Engineer: A tyrosine on one of the target's strands sits at the centre of this site. The target is a rhodanese domain-containing protein from Pseudomonadota, and the binder is an 84-residue minibinder.

Target: MFIDVRTRTEAMFVGMPSAVDALVPFVETEDLMTTWDNARSAYKLEPVQDFVPEINRRLKEKQLTKEDIVVLICRSGDRSSRAVNRLAEDGFKRVYTVADGFEGDMSKDGRRNVNGWKNADLPWSYKLDKSKMYFAK

Starting binder: MIFAMFEADDKSILDKKTLDLEYDGIPIIATIPSKAVPANGDPNSVLLVIKNKSDSDKLDEIIDEVIELIEKKYGLKLLKIFKN

The predicted pose of the binder on its target:
């Protein structure tokens, strides 16, 4: 199973790998995005509480288990690295992160033009599939 | 095209960007867009995008043979084929 763990707005505005089975955000913004994270120079991102339950739901939907291979991708590898470690703590046996992510590393001039799925011209699209999307309860 | 993940026995392959091979007269290109990293570990796997140069439908018919050739030629072990 191949899972995108980026935010919903990232999928919507940056695009999404075509091979991804689902979007399951590891972190998300607050509903109204009222809080700034000075250390990251960005709107604050919070852990998604139902991250593991949603991953388990997507596995069950495909008749897979924690014994099956799960690959995670995020923007540049940081969130997906933390997310696979979180899944391993919950008994997932074969979890991997995509090292370079979807957009890849930032260059010294502040652009993401170095590596990553999108820069490598791998299959991706701005057209989202609703069945793959995440909807909070 | 076919997207797959392989474990690398020889970690020198982690630095390659493409693998070129031929099966039954059909030129095959495998691109390595990224490495895969297990939980709490170092990179040990590669992500491959496998294409035939002619864009023929024959890749789906021969994919099992192509994977076996990749495994033997480059010391890779198939972990997963991803479906769109």
């Amino acid at each position: 199973m191949f899972i995108d763990v980026r935010t919903r707005t990232e999928a919507m505005f940056v695009g999404m790998p075509s091979a991804v089975d689902a979007l399951v955000p590891f972190v998300e913004t607050e509903d109204l995005m009222t809080t700034w994270d000075n250390a990251r120079s960005a709107y604050k991102l919070e852990p998604v509480q139902d991250f593991v339950p949603e991953i388990n739901r997507r596995l069950k939907e495909k008749q897979l288990t924690k014994e099956d291979i799960v690959v995670l991708i995020c923007r540049s590898g940081d969130r997906s690295s933390r997310a696979v470690n979180r899944l391993a703590e919950d008994g997932f046996k074969r979890v991997y992160t995509v090292a370079d992510g979807f957009e890849g590393d930032m260059s010294k001039d502040g652009r993401r033009n170095v590596n990553g799925w999108k820069n490598a011209d791998l299959p991706w699209s701005y057209k989202l599939d609703k069945s793959k999307m995440y909807f909070a309860k | 095209m076919i997207f797959a993940m392989f474990e690398a026995d020889d970690k020198s392959i982690l630095d390659k960007k493409t693998l070129d091979l031929e099966y039954d007269g059909i030129p095959i290109i495998a691109t390595i867009p990224s490495k895969a990293v297990p939980a709490n570990g170092d990179p040990n796997s590669v992500l491959l995008v496998i294409k035939n140069k002619s864009d023929s439908d024959k890749l789906d018919e021969i994919i099992d043979e192509v994977i076996e050739l990749i495994e033997k030629k480059y010391g890779l072990k198939l972990l997963k084929i991803f479906k769109n």

How do they meet?

Analyst: Every structure and outcome here reflects a prediction model's view, with no laboratory measurement behind it. That tyrosine is target Tyr96, and binder Met5, Ala36, Pro38 and Leu79 gather against it. The backbones of binder Lys35, Val37 and Ala39 hydrogen-bond to those of target Ala99, Thr97 and Val95 respectively, pairing the chains like neighbouring strands in a sheet. Binder Phe3 rests against target Ala19 and Trp117.

Engineer: What does A36H+V37W do to the binder?

Analyst: It is predicted to be severely damaging. Both positions lie on the pairing strand, where the old residues touch target Tyr96 and Thr97, and the mutant has no reliable placement. The rings may be too bulky to let the backbones meet. The starting design remains the current lead.

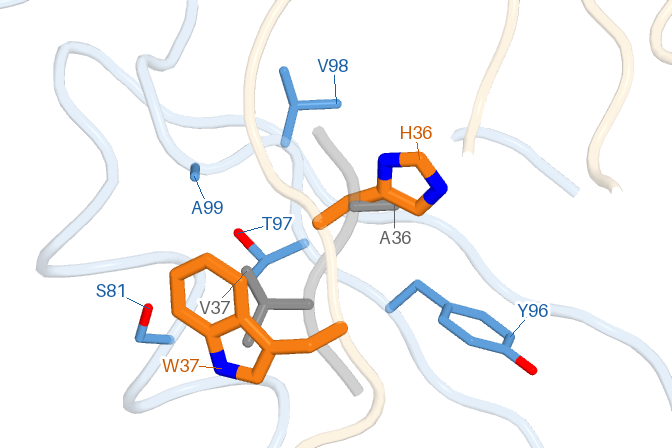
V37W and A36H near target Tyr96 and Thr97, with old side chains gray, new ones orange and target residues blue. Each close-up shows one of several predicted models, with close polar atoms joined by dashes; the text goes by what most predictions agree on, which may be fewer bonds.

Engineer: And F3Y+A39F?

Analyst: The modelled interaction gets weaker. On the binder's first strand, Tyr3 trades target Ala19 and Trp117 for Pro123. In the loop after the pairing strand, Phe39 keeps its backbone bond but moves from target Val84 to Ala88, and binder Asn40 loses its hydrogen bond to target Asn85. The larger residue may displace that loop.

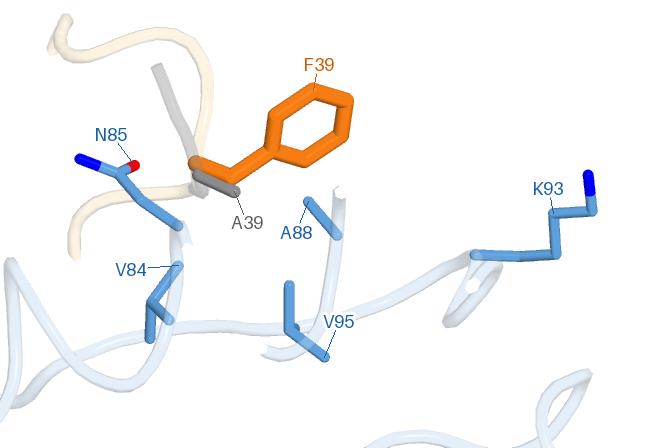
A39F beside target Val84, Asn85 and Ala88.

Engineer: How does A36R+P38H fare?

Analyst: Very badly: the modelled interaction is much weaker. Binder Ala36 and Pro38 both lie against target Tyr96, and without them no dependable complex emerges. Large polar groups probably fit poorly against that ring.

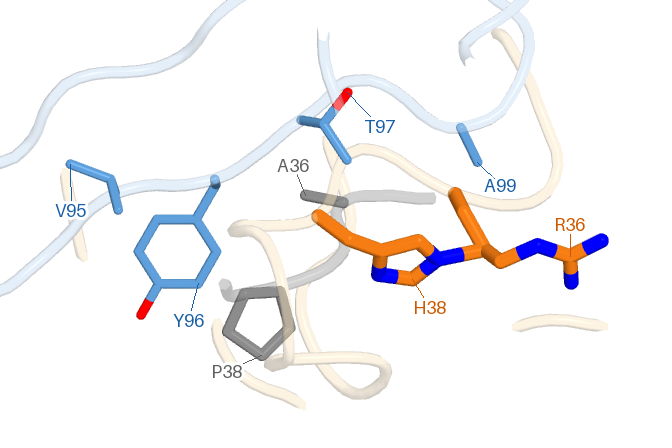
P38H and A36R laid onto the earlier design's pose, near target Tyr96 and Thr97.

Engineer: What about M5F+L47W?

Analyst: That mutant is predicted to be damaging. Binder Phe5 touches target Val71 and Tyr96, as methionine does. Trp47, on another binder strand, leaves target Val98 for Phe2 and Trp117, while binder Phe82 loses target Val71. The added bulk seems to rearrange the hydrophobic packing without improving it.

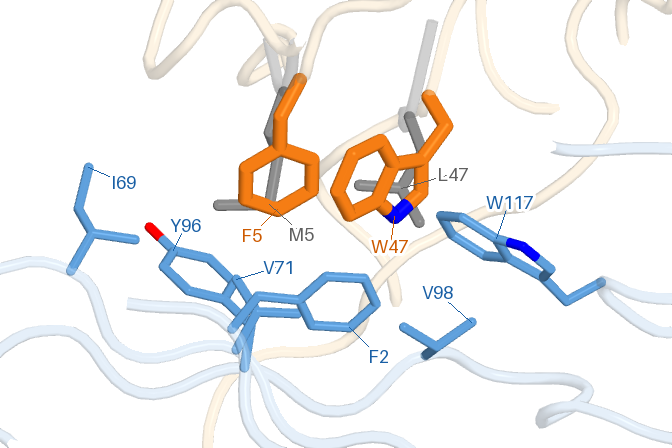
M5F and L47W among target Phe2, Val71, Tyr96, Val98 and Trp117.

Engineer: Next is P38F+A39L.

Analyst: It weakens the modelled interaction. Binder Phe38 spreads from target Tyr96 onto Arg94 and Val95. Leu39 touches target Val95 but gives up the backbone bond to it and the contact with Val84, and binder Asn40 loses its bond to target Asn85. Extra surface apparently fails to repay lost hydrogen bonds.

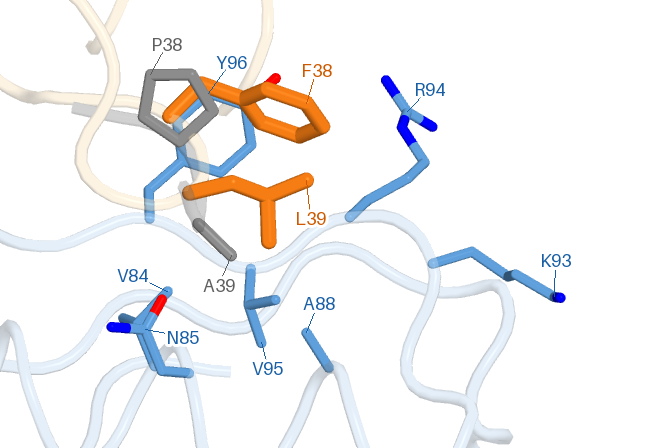
A39L and P38F near target Val84, Arg94, Val95 and Tyr96.

Engineer: What happens with P33E+P38A?

Analyst: Heavy damage is predicted. Binder Pro33, in a loop, normally meets target Leu122, and Pro38 meets target Tyr96, but this mutant cannot be placed with confidence. Proline restrains the backbone as well as offering a nonpolar face, so either loss could matter.

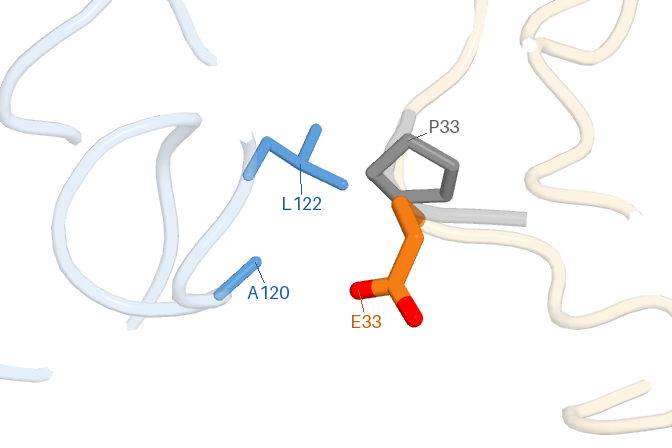
P33E beside target Ala120 and Leu122.

Engineer: And P38V+A39V?

Analyst: The modelled interaction becomes far weaker. The original residues fit against target Tyr96 and Val84, whereas the mutant yields no trustworthy arrangement. Valine branches right next to the backbone, which may be awkward where the strand gives way to a loop.

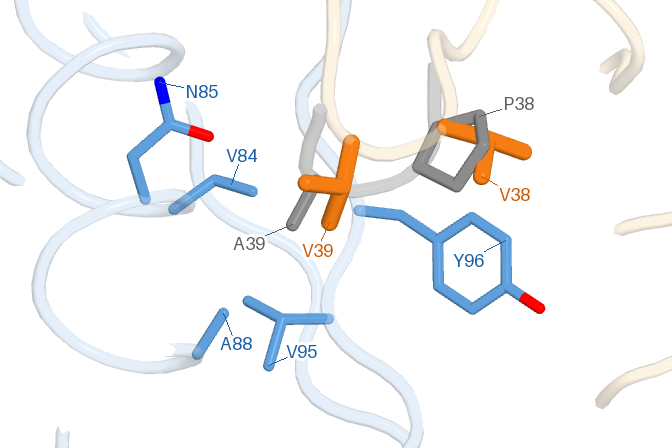
A39V and P38V near target Val84, Val95 and Tyr96.

Engineer: Where does A36D+S45Y land?

Analyst: It is predicted to be highly damaging. Binder Ala36 sits against target Tyr96, which Ser45 only brushes from another strand; after the swaps, the docking is uncertain. Burying aspartate's charge would be costly, though the new tyrosine may share the blame.

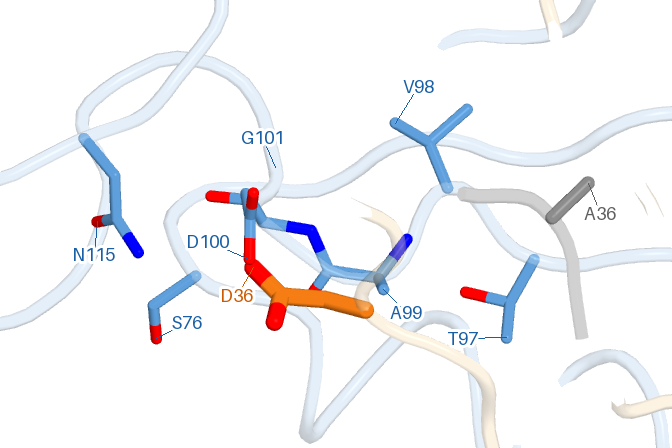
A36D laid onto the earlier design's pose, near target Thr97, Val98 and Ala99.

Engineer: What comes of V49A+K80L?

Analyst: The modelled interaction gets stronger, and this mutant becomes the current lead. Both strand positions actually pack more lightly: Ala49 only skims target Leu122, and Leu80 grazes target Met1, Ile69 and Val71, where lysine leans firmly on Ile69. Binder Phe3 now reaches target Leu122. It may be using vacated space, and removing a charge beside nonpolar residues could also help.

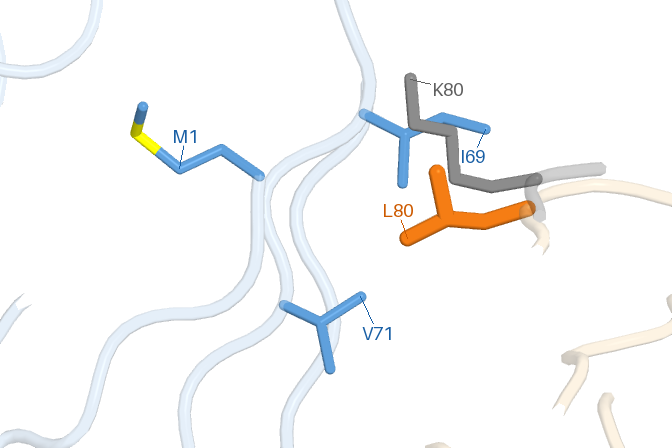
K80L beside target Met1, Ile69 and Val71.

Engineer: On that background, V37I+L47I?

Analyst: The pair is predicted to be advantageous and joins the current lead. Binder Ile37 keeps its backbone bond and packing with target Thr97 and extends to Ala99, while Ile47 retains target Val98. Binder Glu7 gains a hydrogen bond to target Tyr96, Phe82 gains target Ala19, and Phe3 shifts from target Trp117 to Pro123. Isoleucine suits strands and plausibly refines the fit, but the swaps cannot be credited separately.

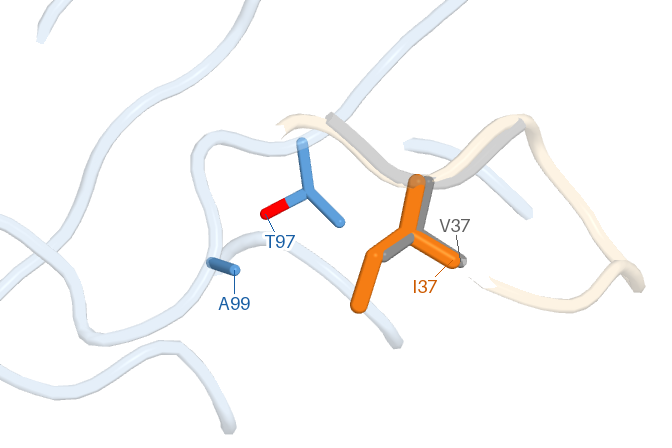
V37I against target Thr97 and Ala99.

Engineer: How about P38G+F82N?

Analyst: The modelled interaction weakens sharply. Binder Gly38 has only a faint touch on target Tyr96. Near the binder's end, Asn82 keeps target Ala19 but loses Phe2 and Trp117, and binder Glu7's bond disappears too. Both swaps remove nonpolar surface, probably leaving the target's aromatic rings poorly covered.

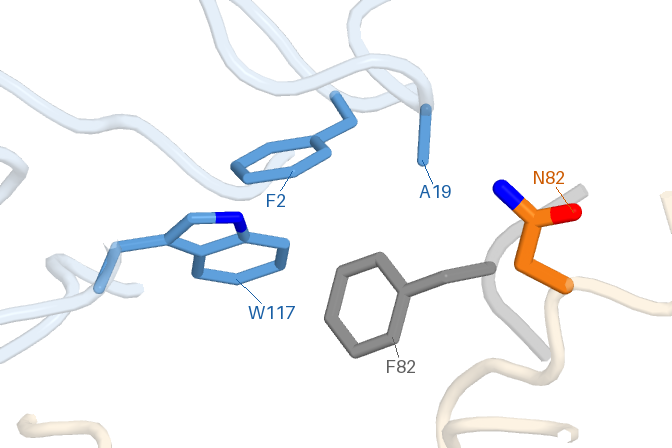
F82N near target Phe2, Ala19 and Trp117.

Engineer: And I37H+A39W?

Analyst: They are predicted to be strongly damaging. Binder His37 preserves isoleucine's contacts, and Trp39 adds target Ala88 and Val95 to Val84. Yet binder Ala36 comes off target Tyr96, and Asn40 loses its bond to target Asn85. The large ring may gain contacts at its neighbours' expense.

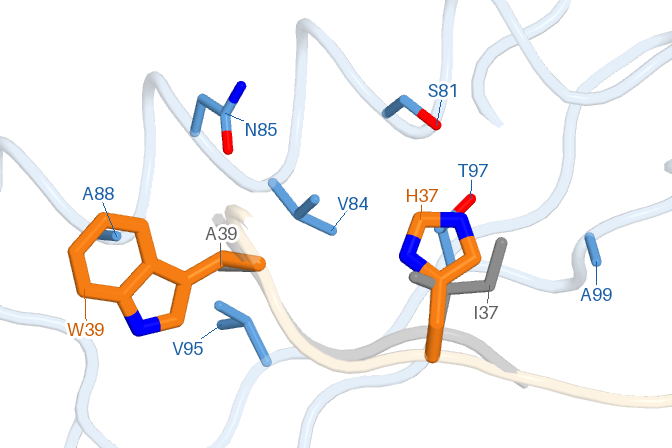
I37H and A39W near target Val84, Ala88, Val95, Thr97 and Ala99.

Engineer: What does A36I+F82L give?

Analyst: A much weaker modelled interaction. Binder Leu82 keeps phenylalanine's partners, and Ile36 reaches beyond target Tyr96 to Thr97 and Val98. Meanwhile binder Met5, Ile37 and Ile47 lose their packing on those same residues, respectively, which suggests crowding by Ile36.

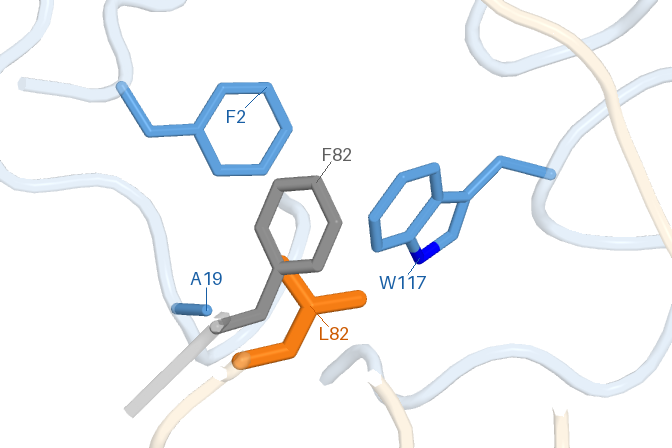
F82L beside target Phe2, Ala19 and Trp117.

Engineer: What is the outcome for A39E+I47Y?

Analyst: The predicted damage is large. Binder Glu39 touches target Ala88 but forfeits Val84 and the backbone bond to Val95. Tyr47 adds target Val71 to Val98, while binder Phe82 loses target Trp117. A charged group seems ill suited to the largely nonpolar spot that alanine fills.

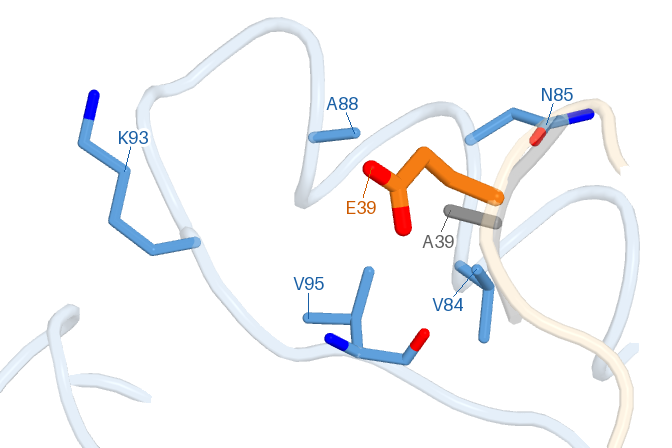
A39E near target Val84, Ala88 and Val95.

Engineer: And P33V+A36I?

Analyst: Here the modelled interaction gets weaker. Binder Val33 still meets target Leu122. Ile36 again reaches target Val98, and binder Ile47 again moves from there to target Trp117; binder Glu7 also loses its bond. Seeing the same displacement with a different accompanying swap points to Ile36 as its cause.

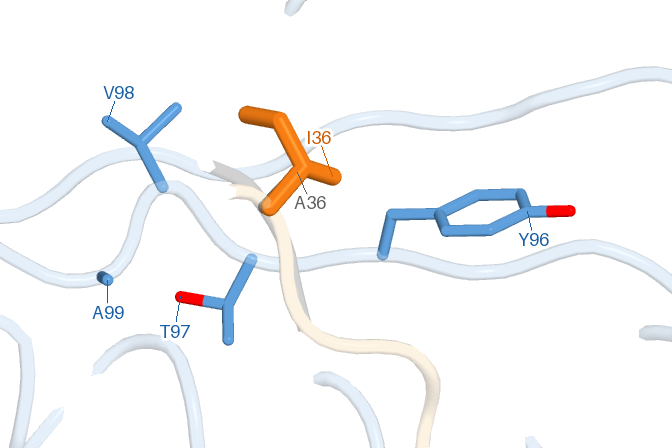
A36I against target Tyr96 and Val98.

Engineer: How does F3L+N52A compare?

Analyst: It is predicted to be advantageous, so both swaps enter the current lead. Binder Leu3 keeps target Leu122 and exchanges Pro123 for Trp117, while binder Met1 picks up target Pro123. Strand position 52 has no lasting target contact before or after. Leucine may fit this recess better, but the contacts do not fully explain the gain, since binder Glu7's bond and Phe82's contact with target Trp117 both go.

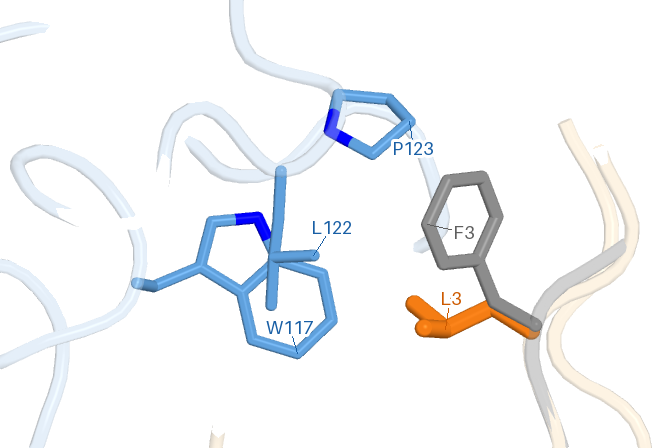
F3L among target Trp117, Leu122 and Pro123.

Engineer: What about K35Y+A36Y?

Analyst: The modelled interaction is greatly weakened. Binder Tyr35 keeps its backbone bond to target Ala99 and adds packing there, while Tyr36 spreads from target Tyr96 to Val71 and Val98. Binder Ile37 stops packing against target Thr97, and Ile47 loses target Val98. Bulk at position 36 again appears to push neighbours aside.

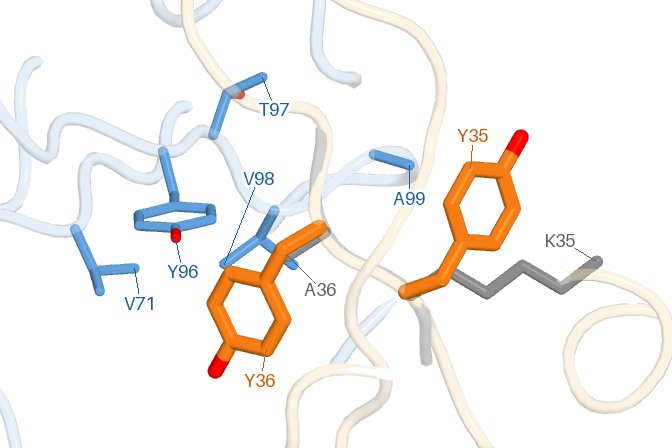
A36Y and K35Y near target Val71, Tyr96, Val98 and Ala99.

Engineer: Which design is best overall?

Analyst: The one carrying F3L+V37I+L47I+V49A+N52A+K80L. Its interface is confidently modelled, and its predicted interaction is far stronger than the starting design's.

Final binder: MILAMFEADDKSILDKKTLDLEYDGIPIIATIPSKAIPANGDPNSVILAIKAKSDSDKLDEIIDEVIELIEKKYGLKLLLIFKN

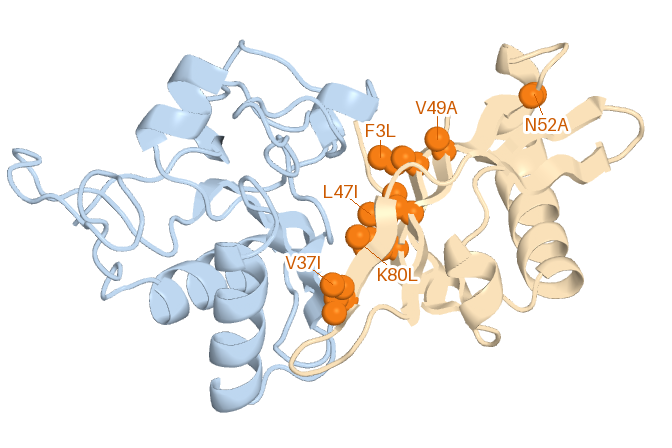
The final complex, with the target pale blue, the binder pale orange and side chains that differ from the start as orange spheres.

Engineer: So what does this target want from a binder?

Analyst: The predictions favor close backbone pairing from binder positions 35, 37 and 39 to target Ala99, Thr97 and Val95, with binder Asn40 bonded to target Asn85. Along that stretch they favor small alanines at 36 and 39, proline at 38 against target Tyr96, and isoleucine at 37.

Around it, they favor moderately sized nonpolar binder residues: Leu3 by target Trp117 and Leu122, Pro33 by target Leu122, Met5 and Leu79 by target Tyr96, and Ile47 on target Val98. Binder Phe82 covers target Phe2 and Ala19, and Ala49 with Leu80 is the preferred combination.

The swaps come in pairs, so individual effects remain inferences. Still, the predictions argue against bulk or charge at binder positions 36 and 39, replacing Pro38, large aromatics at 47, and any added contact that costs the backbone pairing or displaces a well-seated neighbour.